# Reading the interface of a minibinder for prefoldin subunit 4

The target is probable prefoldin subunit 4 from Endopterygota, possibly one domain of it: MAAKVASGTNKVFQNHDDVHISFEDQQRINRFAKHNARMDDFKAELETKRNELKSLEEALEEIELFDEDEDIPFLVGEVFLSHKLEKTQDMLKETKEQVLKEIAGVEAKAKVIKAEMDELKAHLYQRFGSNISLEAED

The starting design is a 68-residue minibinder: DDDDDDDDEDEEEFRAAGKMTAKFFGFPIYDENPEAWAKLYTLIQQNNDDGFTLSELREIIDEVLEEQ

Structure prediction before any mutation:
């Protein structure tokens, strides 16, 4: 009945009884959701590239064992006239280096996104505390 | 490539936002009910100037779950 016009401070008490989700809060949730989907994509990409790396490393080990089966030695001068063995090794090593660069790039992007998600989550958690369940960060 | 990409970000973003909002506040919602997502999305859009309360969100989610 006697309404006091005390803006700001009284809203804190309302947040305890009935939580208000503002436009800014919704924008943070939206951004978190977008980042979460991107993290899932990054995880799948990393798994694929790590499997590619493992296959390349196994191939490099196997081709070393076949060095003499190809039996095309670099005798004199040794320039780079290696047959399919040495050239194959160079190609595999070059591909391995490319995959490693791609992994590092994806990890760097994922790290940035994770940091933003952590900031968004911390802000939302501070705002809503006991009224939220943060299982969605997965 | 040959598709219309003008609304893909909006629609997917709105659905993801609705799901995340529900998950944030502990409401399980299954993916198979696009009408549930549309109602939750409408709540979010209707109140973006003033926002909305958790009680309003709970009412909408309860209503959505009952329609299934």
């Amino acid at each position: 009945m006697a309404a006091k016009v005390a803006s700001g401070t009284n809203k804190v008490f309302q947040n305890h009884d009935d939580v208000h989700i503002s436009f800014e809060d919704q924008q943070r949730i939206n951004r978190f959701a977008k980042h979460n989907a991107r993290m899932d994509d990054f995880k799948a990409e990393l798994e694929t590239k790590r499997n590619e790396l493992k296959s390349l490393e196994e191939a490099l080990e196997e081709i070393e064992l076949f060095d003499e089966d190809e039996d095309i030695p670099f005798l004199v001068g040794e320039v780079f006239l290696s047959h399919k063995l040495e050239k194959t090794q160079d190609m595999l090593k070059e591909t391995k280096e490319q995959v490693l660069k791609e992994i590092a790039g994806v990890e760097a992007k994922a790290k940035v996104i994770k940091a933003e998600m952590d900031e968004l989550k911390a802000h939302l958690y501070q705002r809503f505390g006991s009224n939220i369940s943060l299982e969605a960060e997965d | 490539d040959d598709d219309d990409d003008d609304d893909d970000e909006d629609e997917e973003e709105f659905r993801a936002a609705g799901k995340m909002t529900a998950k944030f506040f502990g409401f399980p919602i299954y993916d198979e009910n696009p009408e549930a997502w549309a109602k939750l999305y409408t709540l979010i859009q209707q109140n973006n100037d003033d926002g909305f309360t958790l009680s309003e969100l709970r009412e909408i989610i309860d209503e959505v779950l009952e329609e299934q």

The site runs from a target loop at Asp18 to Ser22 into a helix bearing Phe23, Gln26, Ile29, Asn30, Phe32, Ala33 and Asn36, with Phe128 and the loop from Asn131 to Leu134 alongside. The binder lays its first helix across the target helix and this second loop, while binder residues 50 to 55 follow the first loop.

Every structure and binding outcome here comes from computation, and none from measurement. Each design is compared with its parent, the best design so far.

## 1. Phe52 to Asn

The predicted change in binding for Phe52 to Asn is negligible. In the loop before the binder's third helix, Phe52 rests against target Ile21 and shares a backbone hydrogen bond with it. Asn gives up the packing but keeps the bond, which suggests that the phenyl ring adds little here. The parent stays.

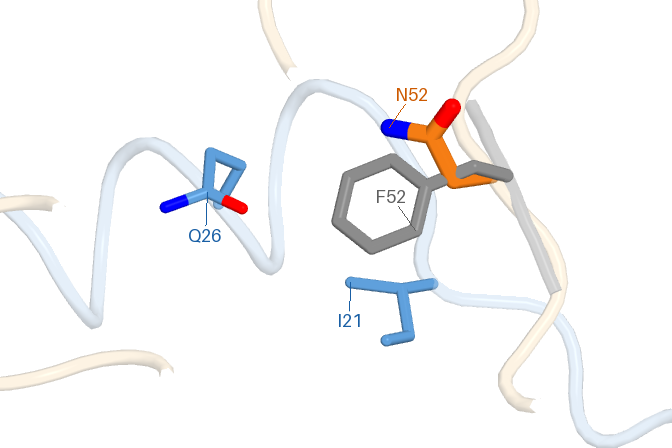
Phe52 to Asn, with the old side chain in gray, the new one in orange and target Ile21 and Gln26 in blue. The close-ups each come from a single predicted structure, whose polar contacts are dashed; only those that persist from model to model count as bonds in the text.

## 2. Phe24 to Tyr

The computed verdict on Phe24 to Tyr is essentially unchanged binding. Either ring, projecting from the binder's first helix, touches target Ile29, Phe32 and Leu134, while the backbone bonds to Ser133. The pose shifts, and Tyr trades target Leu124 for Ala33 and Ile132. This hydrophobic patch seems to accommodate the hydroxyl without rewarding it, and Phe24 remains.

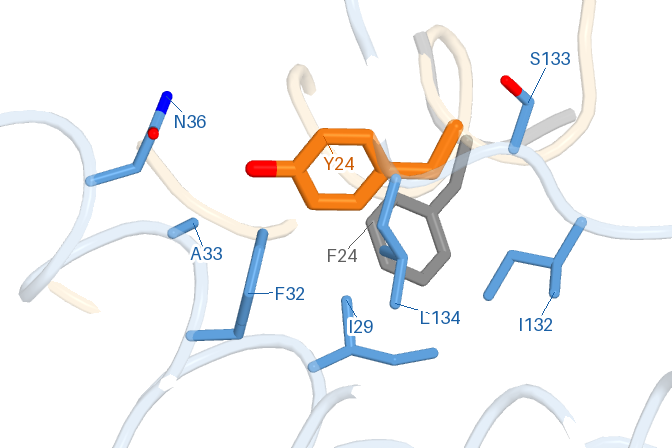
Phe24 to Tyr among target Ile29, Phe32, Ala33, Ile132 and Leu134.

## 3. Gly26 to Gln and Gly51 to Leu

In the model, Gly26 to Gln with Gly51 to Leu appears to impair binding severely. Both glycines lie in binder loops: Gly26 has no steady partner, and Gly51 grazes target His20 to Phe23. The mutant cannot be placed reliably on the target. Glycine permits turns and close approaches that larger residues resist, a possible cause at either position. Neither mutation is kept.

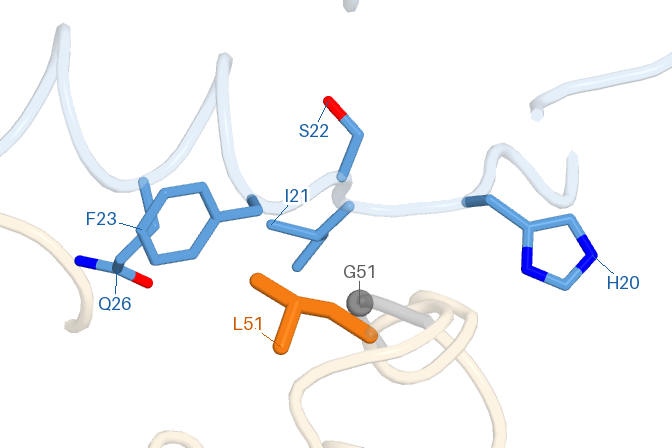
Gly51 to Leu beside target His20, Ile21, Ser22 and Phe23.

## 4. Thr21 to Asn

For Thr21 to Asn, the predicted change in binding is a decrease. From the binder's first helix, Thr21 hydrogen-bonds to target Gln26 and leans on Ile29. With Asn, the binding arrangement becomes uncertain. Asn is polar too, but may lack the right reach, or the methyl group that lets Thr suit a nonpolar neighbor. Thr21 stays.

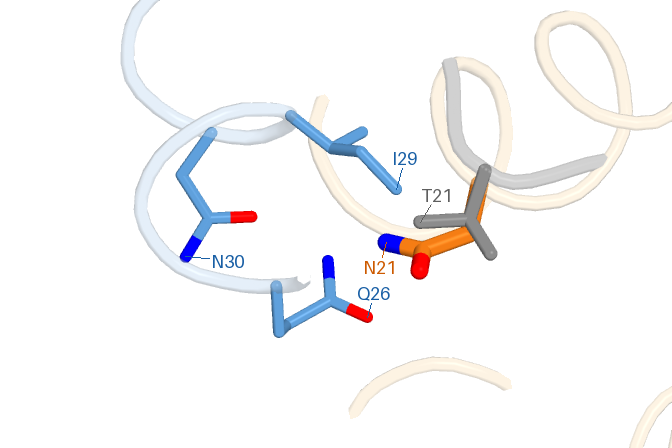
Thr21 to Asn, overlaid on the parent's pose, with target Gln26, Ile29 and Asn30.

## 5. Phe25 to Val and Phe52 to Leu

The verdict on Phe25 to Val with Phe52 to Leu is greatly reduced predicted binding. In the parent, Phe25 reaches from the first helix to target Ile21, Phe128, Asn131 and Ile132, and binder Phe52 also covers Ile21. No dependable complex emerges for the mutant. Because position 52 tolerates Asn, shortening Phe25 is the likelier cause, though it is not tested alone. The pair is dropped.

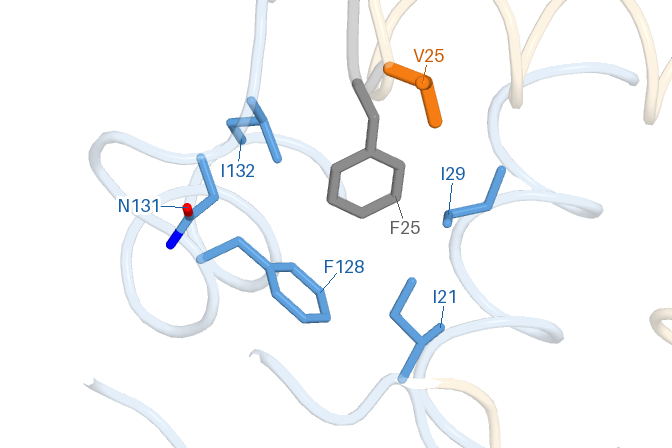
Phe25 to Val, overlaid on the parent's pose, with target Ile21, Phe128, Asn131 and Ile132.

## 6. Glu9 to Ser and Phe52 to Tyr

Glu9 to Ser with Phe52 to Tyr appears to improve modelled binding greatly. Binder loop position 9 has no steady target contact before or after. Tyr52 preserves the packing and backbone bond with target Ile21, and adds packing and a hydrogen bond with target Gln26. Tyr41, on the binder's second helix, now settles against target Gln26 and Asn30 and hydrogen-bonds to the latter.

A hydroxyl on the ring plausibly suits a spot where a hydrophobic side chain adjoins an amide, although a contribution from Ser9 cannot be excluded. Both mutations pass into the new parent.

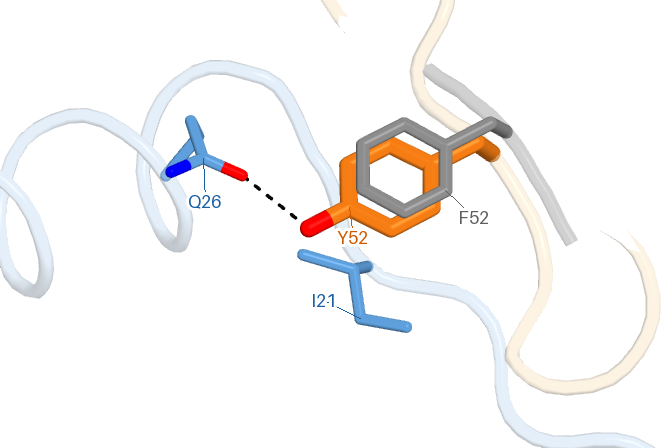
Phe52 to Tyr beside target Ile21 and Gln26, with the old binder overlaid on the new pose.

## 7. Met20 to Leu and Gly26 to Tyr

The computed change for Met20 to Leu with Gly26 to Tyr is a large decrease in binding. Met20, on the binder's first helix, spans target Ile29, Phe32, Ala33 and Asn36, whereas Leu reaches only Ala33. Binder Tyr26 meets target Asn131 to Ser133 and hydrogen-bonds to Ser133, but binder Tyr41 loses its packing on target Gln26 and Asn30. The new contacts may come at the expense of more useful ones. The parent stands.

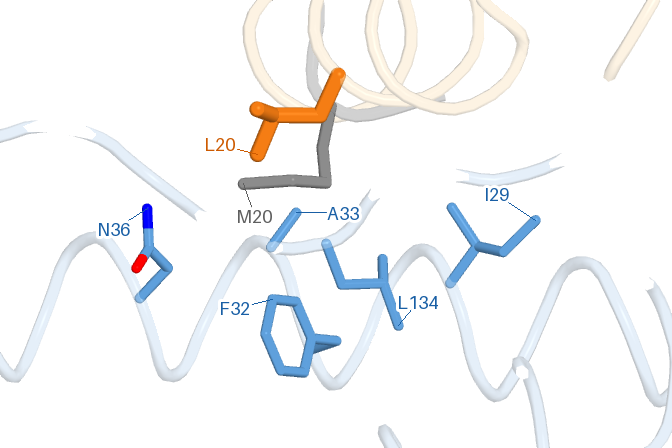
Met20 to Leu facing target Ile29, Phe32, Ala33 and Asn36.

## 8. Met20 to Leu and Tyr41 to Phe

The predicted verdict on Met20 to Leu with Tyr41 to Phe is reduced binding. Leu20 holds target Ile29 and Ala33 but misses Phe32 and Asn36. Phe41 still touches target Asn30 but, lacking a hydroxyl, cannot hydrogen-bond to it, and it also leaves target Gln26. Either loss could matter, and neither mutation is carried forward.

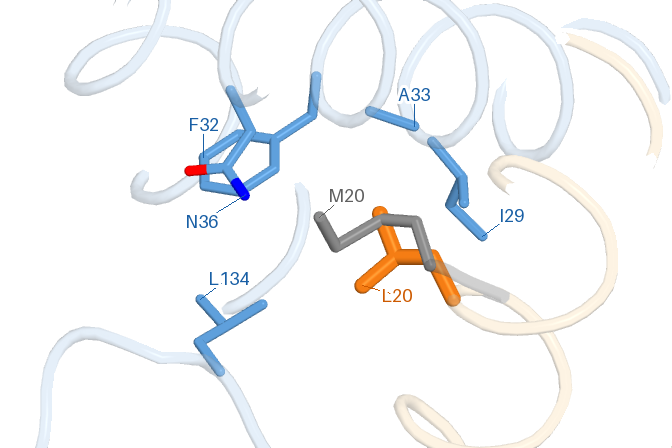
Met20 to Leu with target Ile29, Phe32, Ala33, Asn36 and Leu134.

## 9. Tyr52 to Asp

Tyr52 to Asp appears to impair predicted binding sharply. Tyr52 links target Ile21 and Gln26, and with Asp the model finds no trustworthy placement. A short, charged side chain probably cannot cover the isoleucine or reach the glutamine, and it is costly to shield from water. Tyr52 is retained.

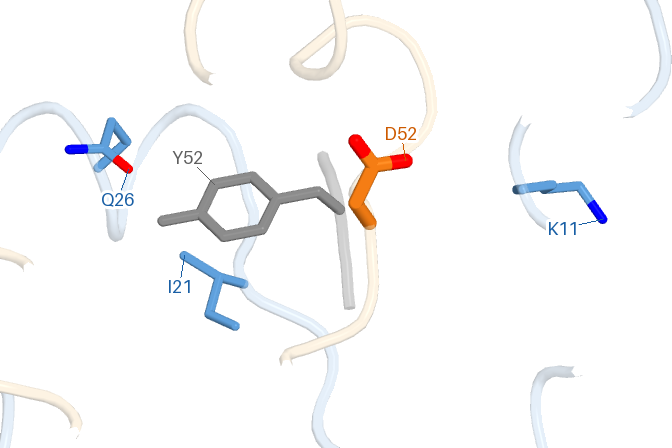
Tyr52 to Asp, overlaid on the parent's pose, with target Lys11, Ile21 and Gln26.

## 10. Ala17 to Tyr

For Ala17 to Tyr, the modelled change in binding is close to none. Ala17, on the binder's first helix, only brushes target Asn30 and Ala33. Tyr packs against Asn30, but binder Met20 comes away from target Ile29 and Phe32, so gain and loss may cancel. The parent is unchanged.

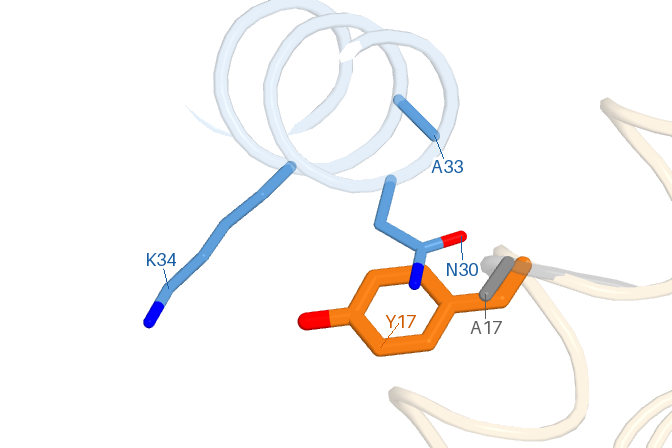
Ala17 to Tyr near target Asn30, Ala33 and Lys34.

## 11. Glu66 to Ser

The verdict on Glu66 to Ser is much the same predicted binding. Neither residue at this position in the binder's third helix makes steady target contact, which probably explains the indifference. Binder Asn48 picks up target Phe23 with no evident benefit, and Glu66 stays.

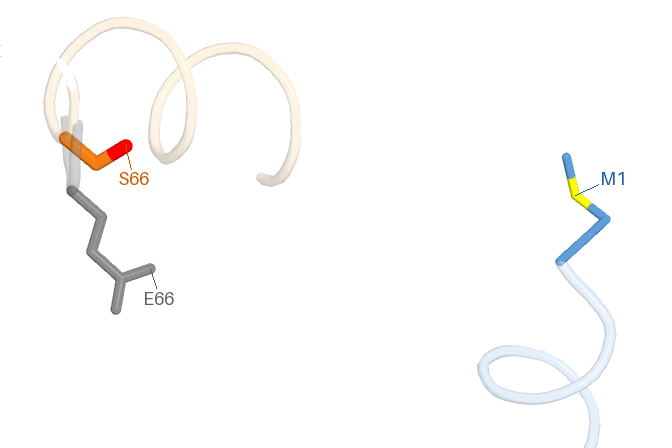
Glu66 to Ser, shown with target Met1.

## 12. Thr21 to Leu and Gly26 to Gln

Thr21 to Leu with Gly26 to Gln appears to weaken computed binding greatly. Leu21 packs against target Ile29 but forfeits the hydrogen bond to target Gln26, which also loses its contact with binder Tyr41. The binder's new Gln26 rests on target Ser133. Leaving the target's glutamine less well partnered is a plausible cause, but so is replacing the loop glycine. Both mutations are discarded.

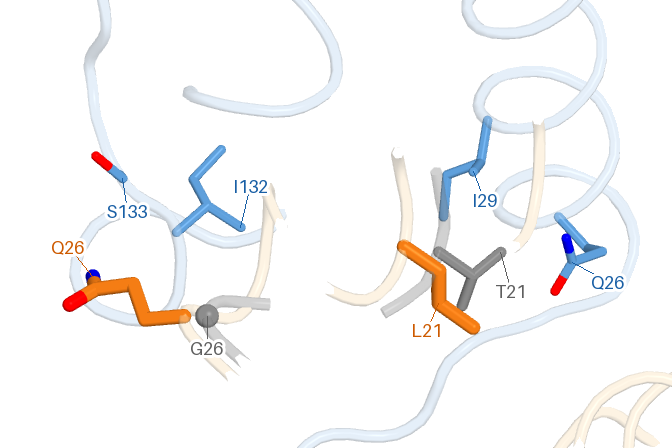
Thr21 to Leu and Gly26 to Gln with target Gln26, Ile29, Ile132 and Ser133.

## 13. Lys23 to Gln and Phe24 to Leu

The predicted change in binding for Lys23 to Gln with Phe24 to Leu is minimal. Position 23, on the binder's first helix, skims target Ser133 either way. Leu24 loses target Leu124 and Phe128 but keeps Ile29, Ile132, Leu134 and the backbone bond to Ser133. An aromatic ring therefore seems dispensable here. With no gain, the parent stays.

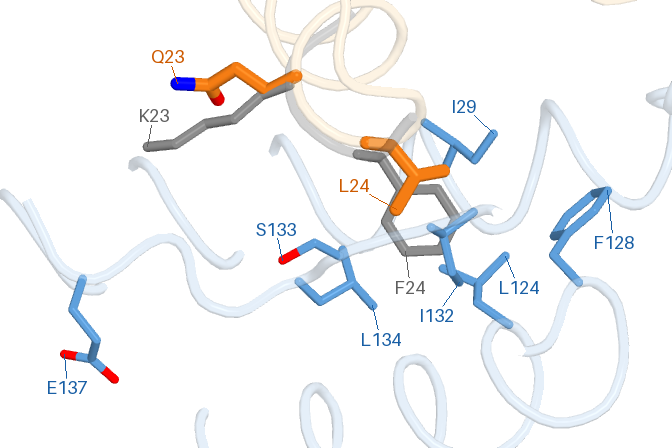
Lys23 to Gln and Phe24 to Leu with target Ile29, Leu124, Phe128 and Ile132 to Leu134.

## 14. Thr21 to Arg and Phe24 to Ile

The modelled verdict on Thr21 to Arg with Phe24 to Ile is much weaker binding. Arg21 exchanges the hydrogen bond to target Gln26 for one to Asn30 and lies against Ile29. Binder Met20 loses target Ile29, and binder Tyr41 loses target Gln26. Ile24 has the same partners as the tolerated Leu, so suspicion falls on the bulky Arg, though Ile's different branching could contribute. Neither is kept.

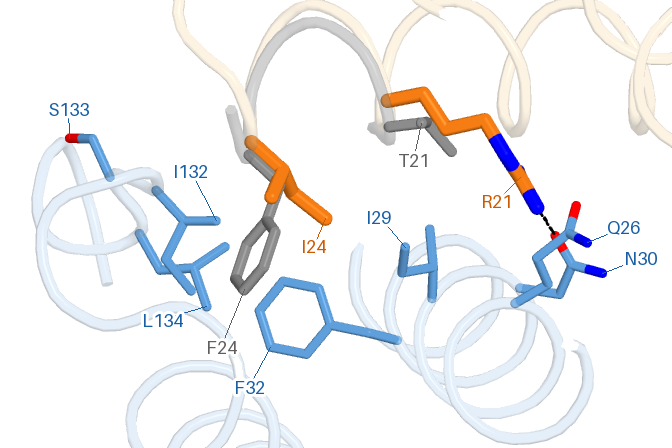
Thr21 to Arg and Phe24 to Ile with target Gln26, Ile29, Asn30 and Ile132 to Leu134.

## 15. Ala16 to Ile

Ala16 to Ile appears to improve predicted binding. On the binder's first helix, Ala16 hardly reaches target Ala33, while the larger Ile packs against it. Binder Phe24 also gains target Ala33, although binder Met20 lets go of target Ile29, Phe32 and Asn36. Covering the target alanine's small nonpolar surface seems to outweigh those losses. This design becomes the parent.

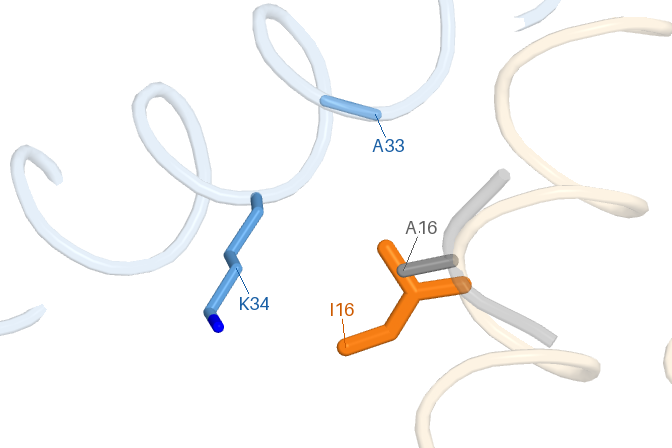
Ala16 to Ile opposite target Ala33 and Lys34.

## 16. Phe24 to Lys and Ile44 to Trp

For Phe24 to Lys with Ile44 to Trp, the computed change in binding is a steep decrease. Lys24 touches target Ile132 and Ser133 but loses Ile29, Phe32, Ala33, Leu134 and the backbone bond. On the binder's second helix, Ile44 just grazes target Gln26; Trp presses on it and on target Phe23, while binder Tyr41 parts from target Asn30. A charge in the hydrophobic patch and crowding by Trp are both possible causes. The pair is dropped.

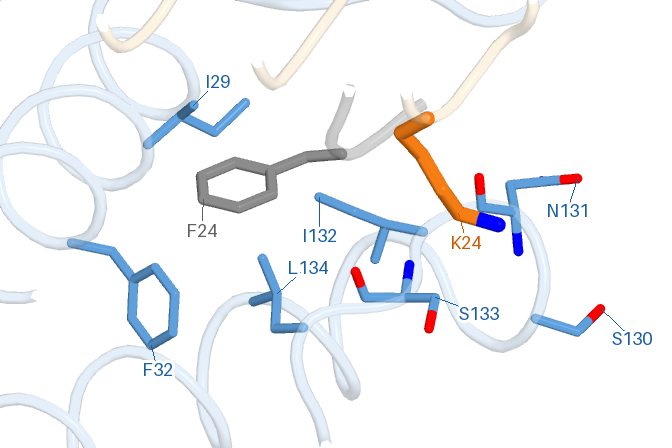
Phe24 to Lys with target Ile29, Phe32 and Ser130 to Leu134.

## 17. Phe25 to Ile and Glu56 to Leu

The predicted verdict on Phe25 to Ile with Glu56 to Leu is greatly reduced binding. Phe25 nestles among target Ile21, Ile29, Phe128 and Ile132, and Ile holds none of them steadily. Position 56, on the binder's third helix, has no lasting contact in either form. As with Val, a shorter branched side chain probably fails to span the gap, though again a second mutation clouds the inference. The parent stands.

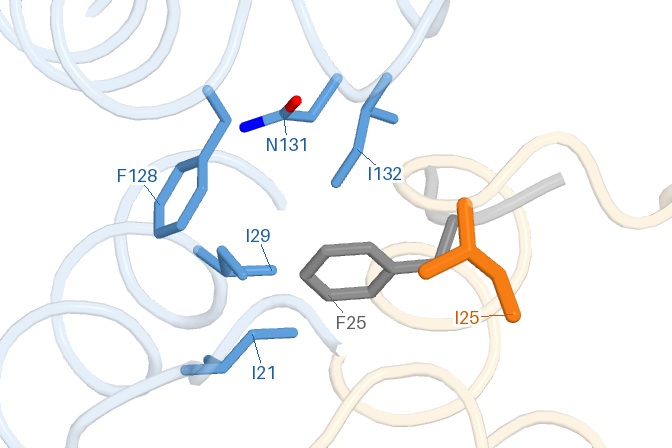
Phe25 to Ile with target Ile21, Ile29, Phe128 and Ile132.

## 18. Asp50 to Glu

Asp50 to Glu appears to have little effect on modelled binding. This binder loop residue hydrogen-bonds to target His20 through its backbone, so it is unsurprising that a longer side chain of the same charge preserves the contact. Asp50 remains.

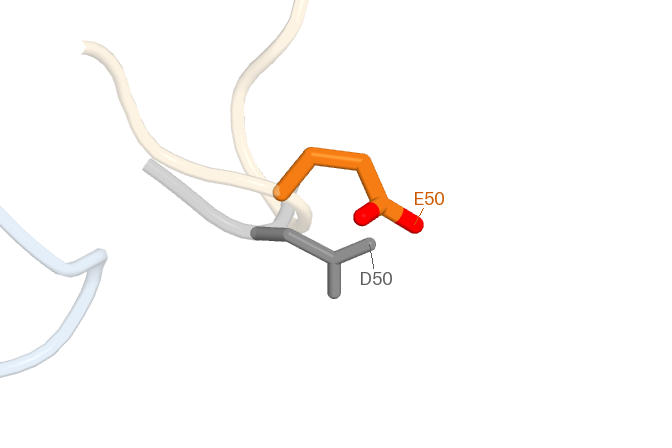
Asp50 to Glu, with the old binder overlaid on the new pose and no target residue near enough to draw.

## 19. Ala17 to Tyr

The predicted change in binding for Ala17 to Tyr on this parent is an increase. As in design 10, Tyr turns a glancing contact with target Asn30 into packing. This parent, however, carries Ile16, and its Met20 has already left target Ile29 and Phe32, so the ring may now bring its gain without the earlier cost. A neutral mutation can be worth retesting once its neighbors change. Tyr17 is kept.

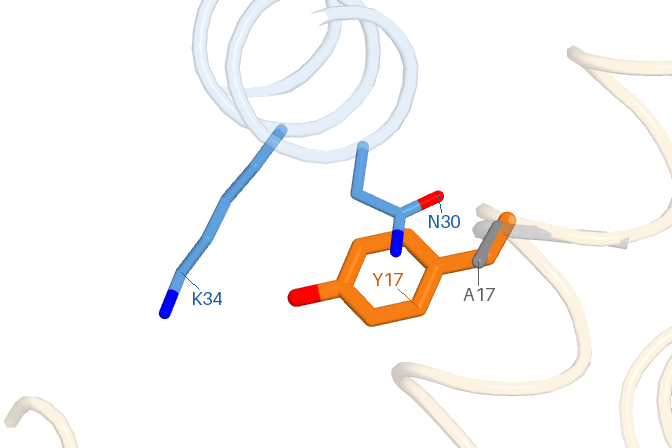
Ala17 to Tyr beside target Asn30 and Lys34.

## The resulting binder

Design 19 is the best overall: DDDDDDDDSDEEEFRIYGKMTAKFFGFPIYDENPEAWAKLYTLIQQNNDDGYTLSELREIIDEVLEEQ

It carries Glu9 to Ser, Ala16 to Ile, Ala17 to Tyr and Phe52 to Tyr. Its predicted binding is far better than the starting design's, and its interface is modelled with confidence.

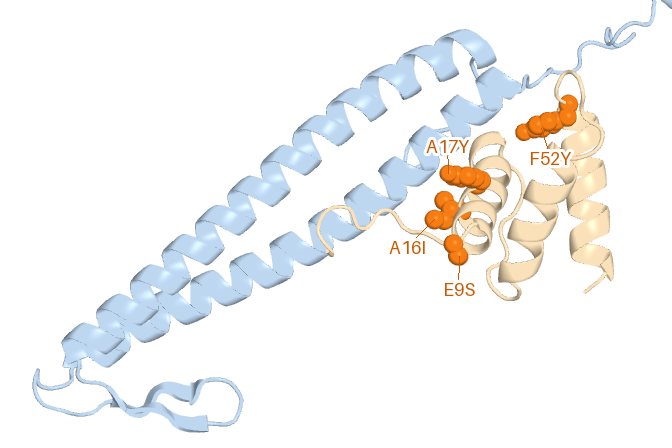
The final complex, with the target in pale blue, the binder in pale orange and side chains that differ from the start as orange spheres.

## What this target wants from a binder

The predictions favor side chains that both cover and hydrogen-bond to the target's Gln26 and Asn30. Binder Tyr52 bridges target Ile21 and Gln26, binder Thr21 offers that glutamine a compact polar partner, and binder Tyr41 lies across both amides and bonds to Asn30.

On the binder's first helix, they favor Phe25 reaching toward target Ile21, Ile29, Phe128 and Ile132, and a sizeable, mostly nonpolar residue at 24, where Phe, Tyr and Leu fare similarly. Binder Ile16 helps over target Ala33, and in its company Tyr17 helps over target Asn30. Binder Asp50 and Tyr52 to Ser55 hold target Asp18 to Ile21, largely through backbone hydrogen bonds, and binder Glu13 forms a salt bridge with target Lys34.

The predictions argue against Asn at binder position 21 and Asp at 52. With less certainty, because the evidence comes from paired mutations, they also disfavor bulky residues at 21, shorter ones at 25, Lys at 24, Leu at 20, Phe at 41, Trp at 44 and replacing the binder's loop glycines at 26 and 51.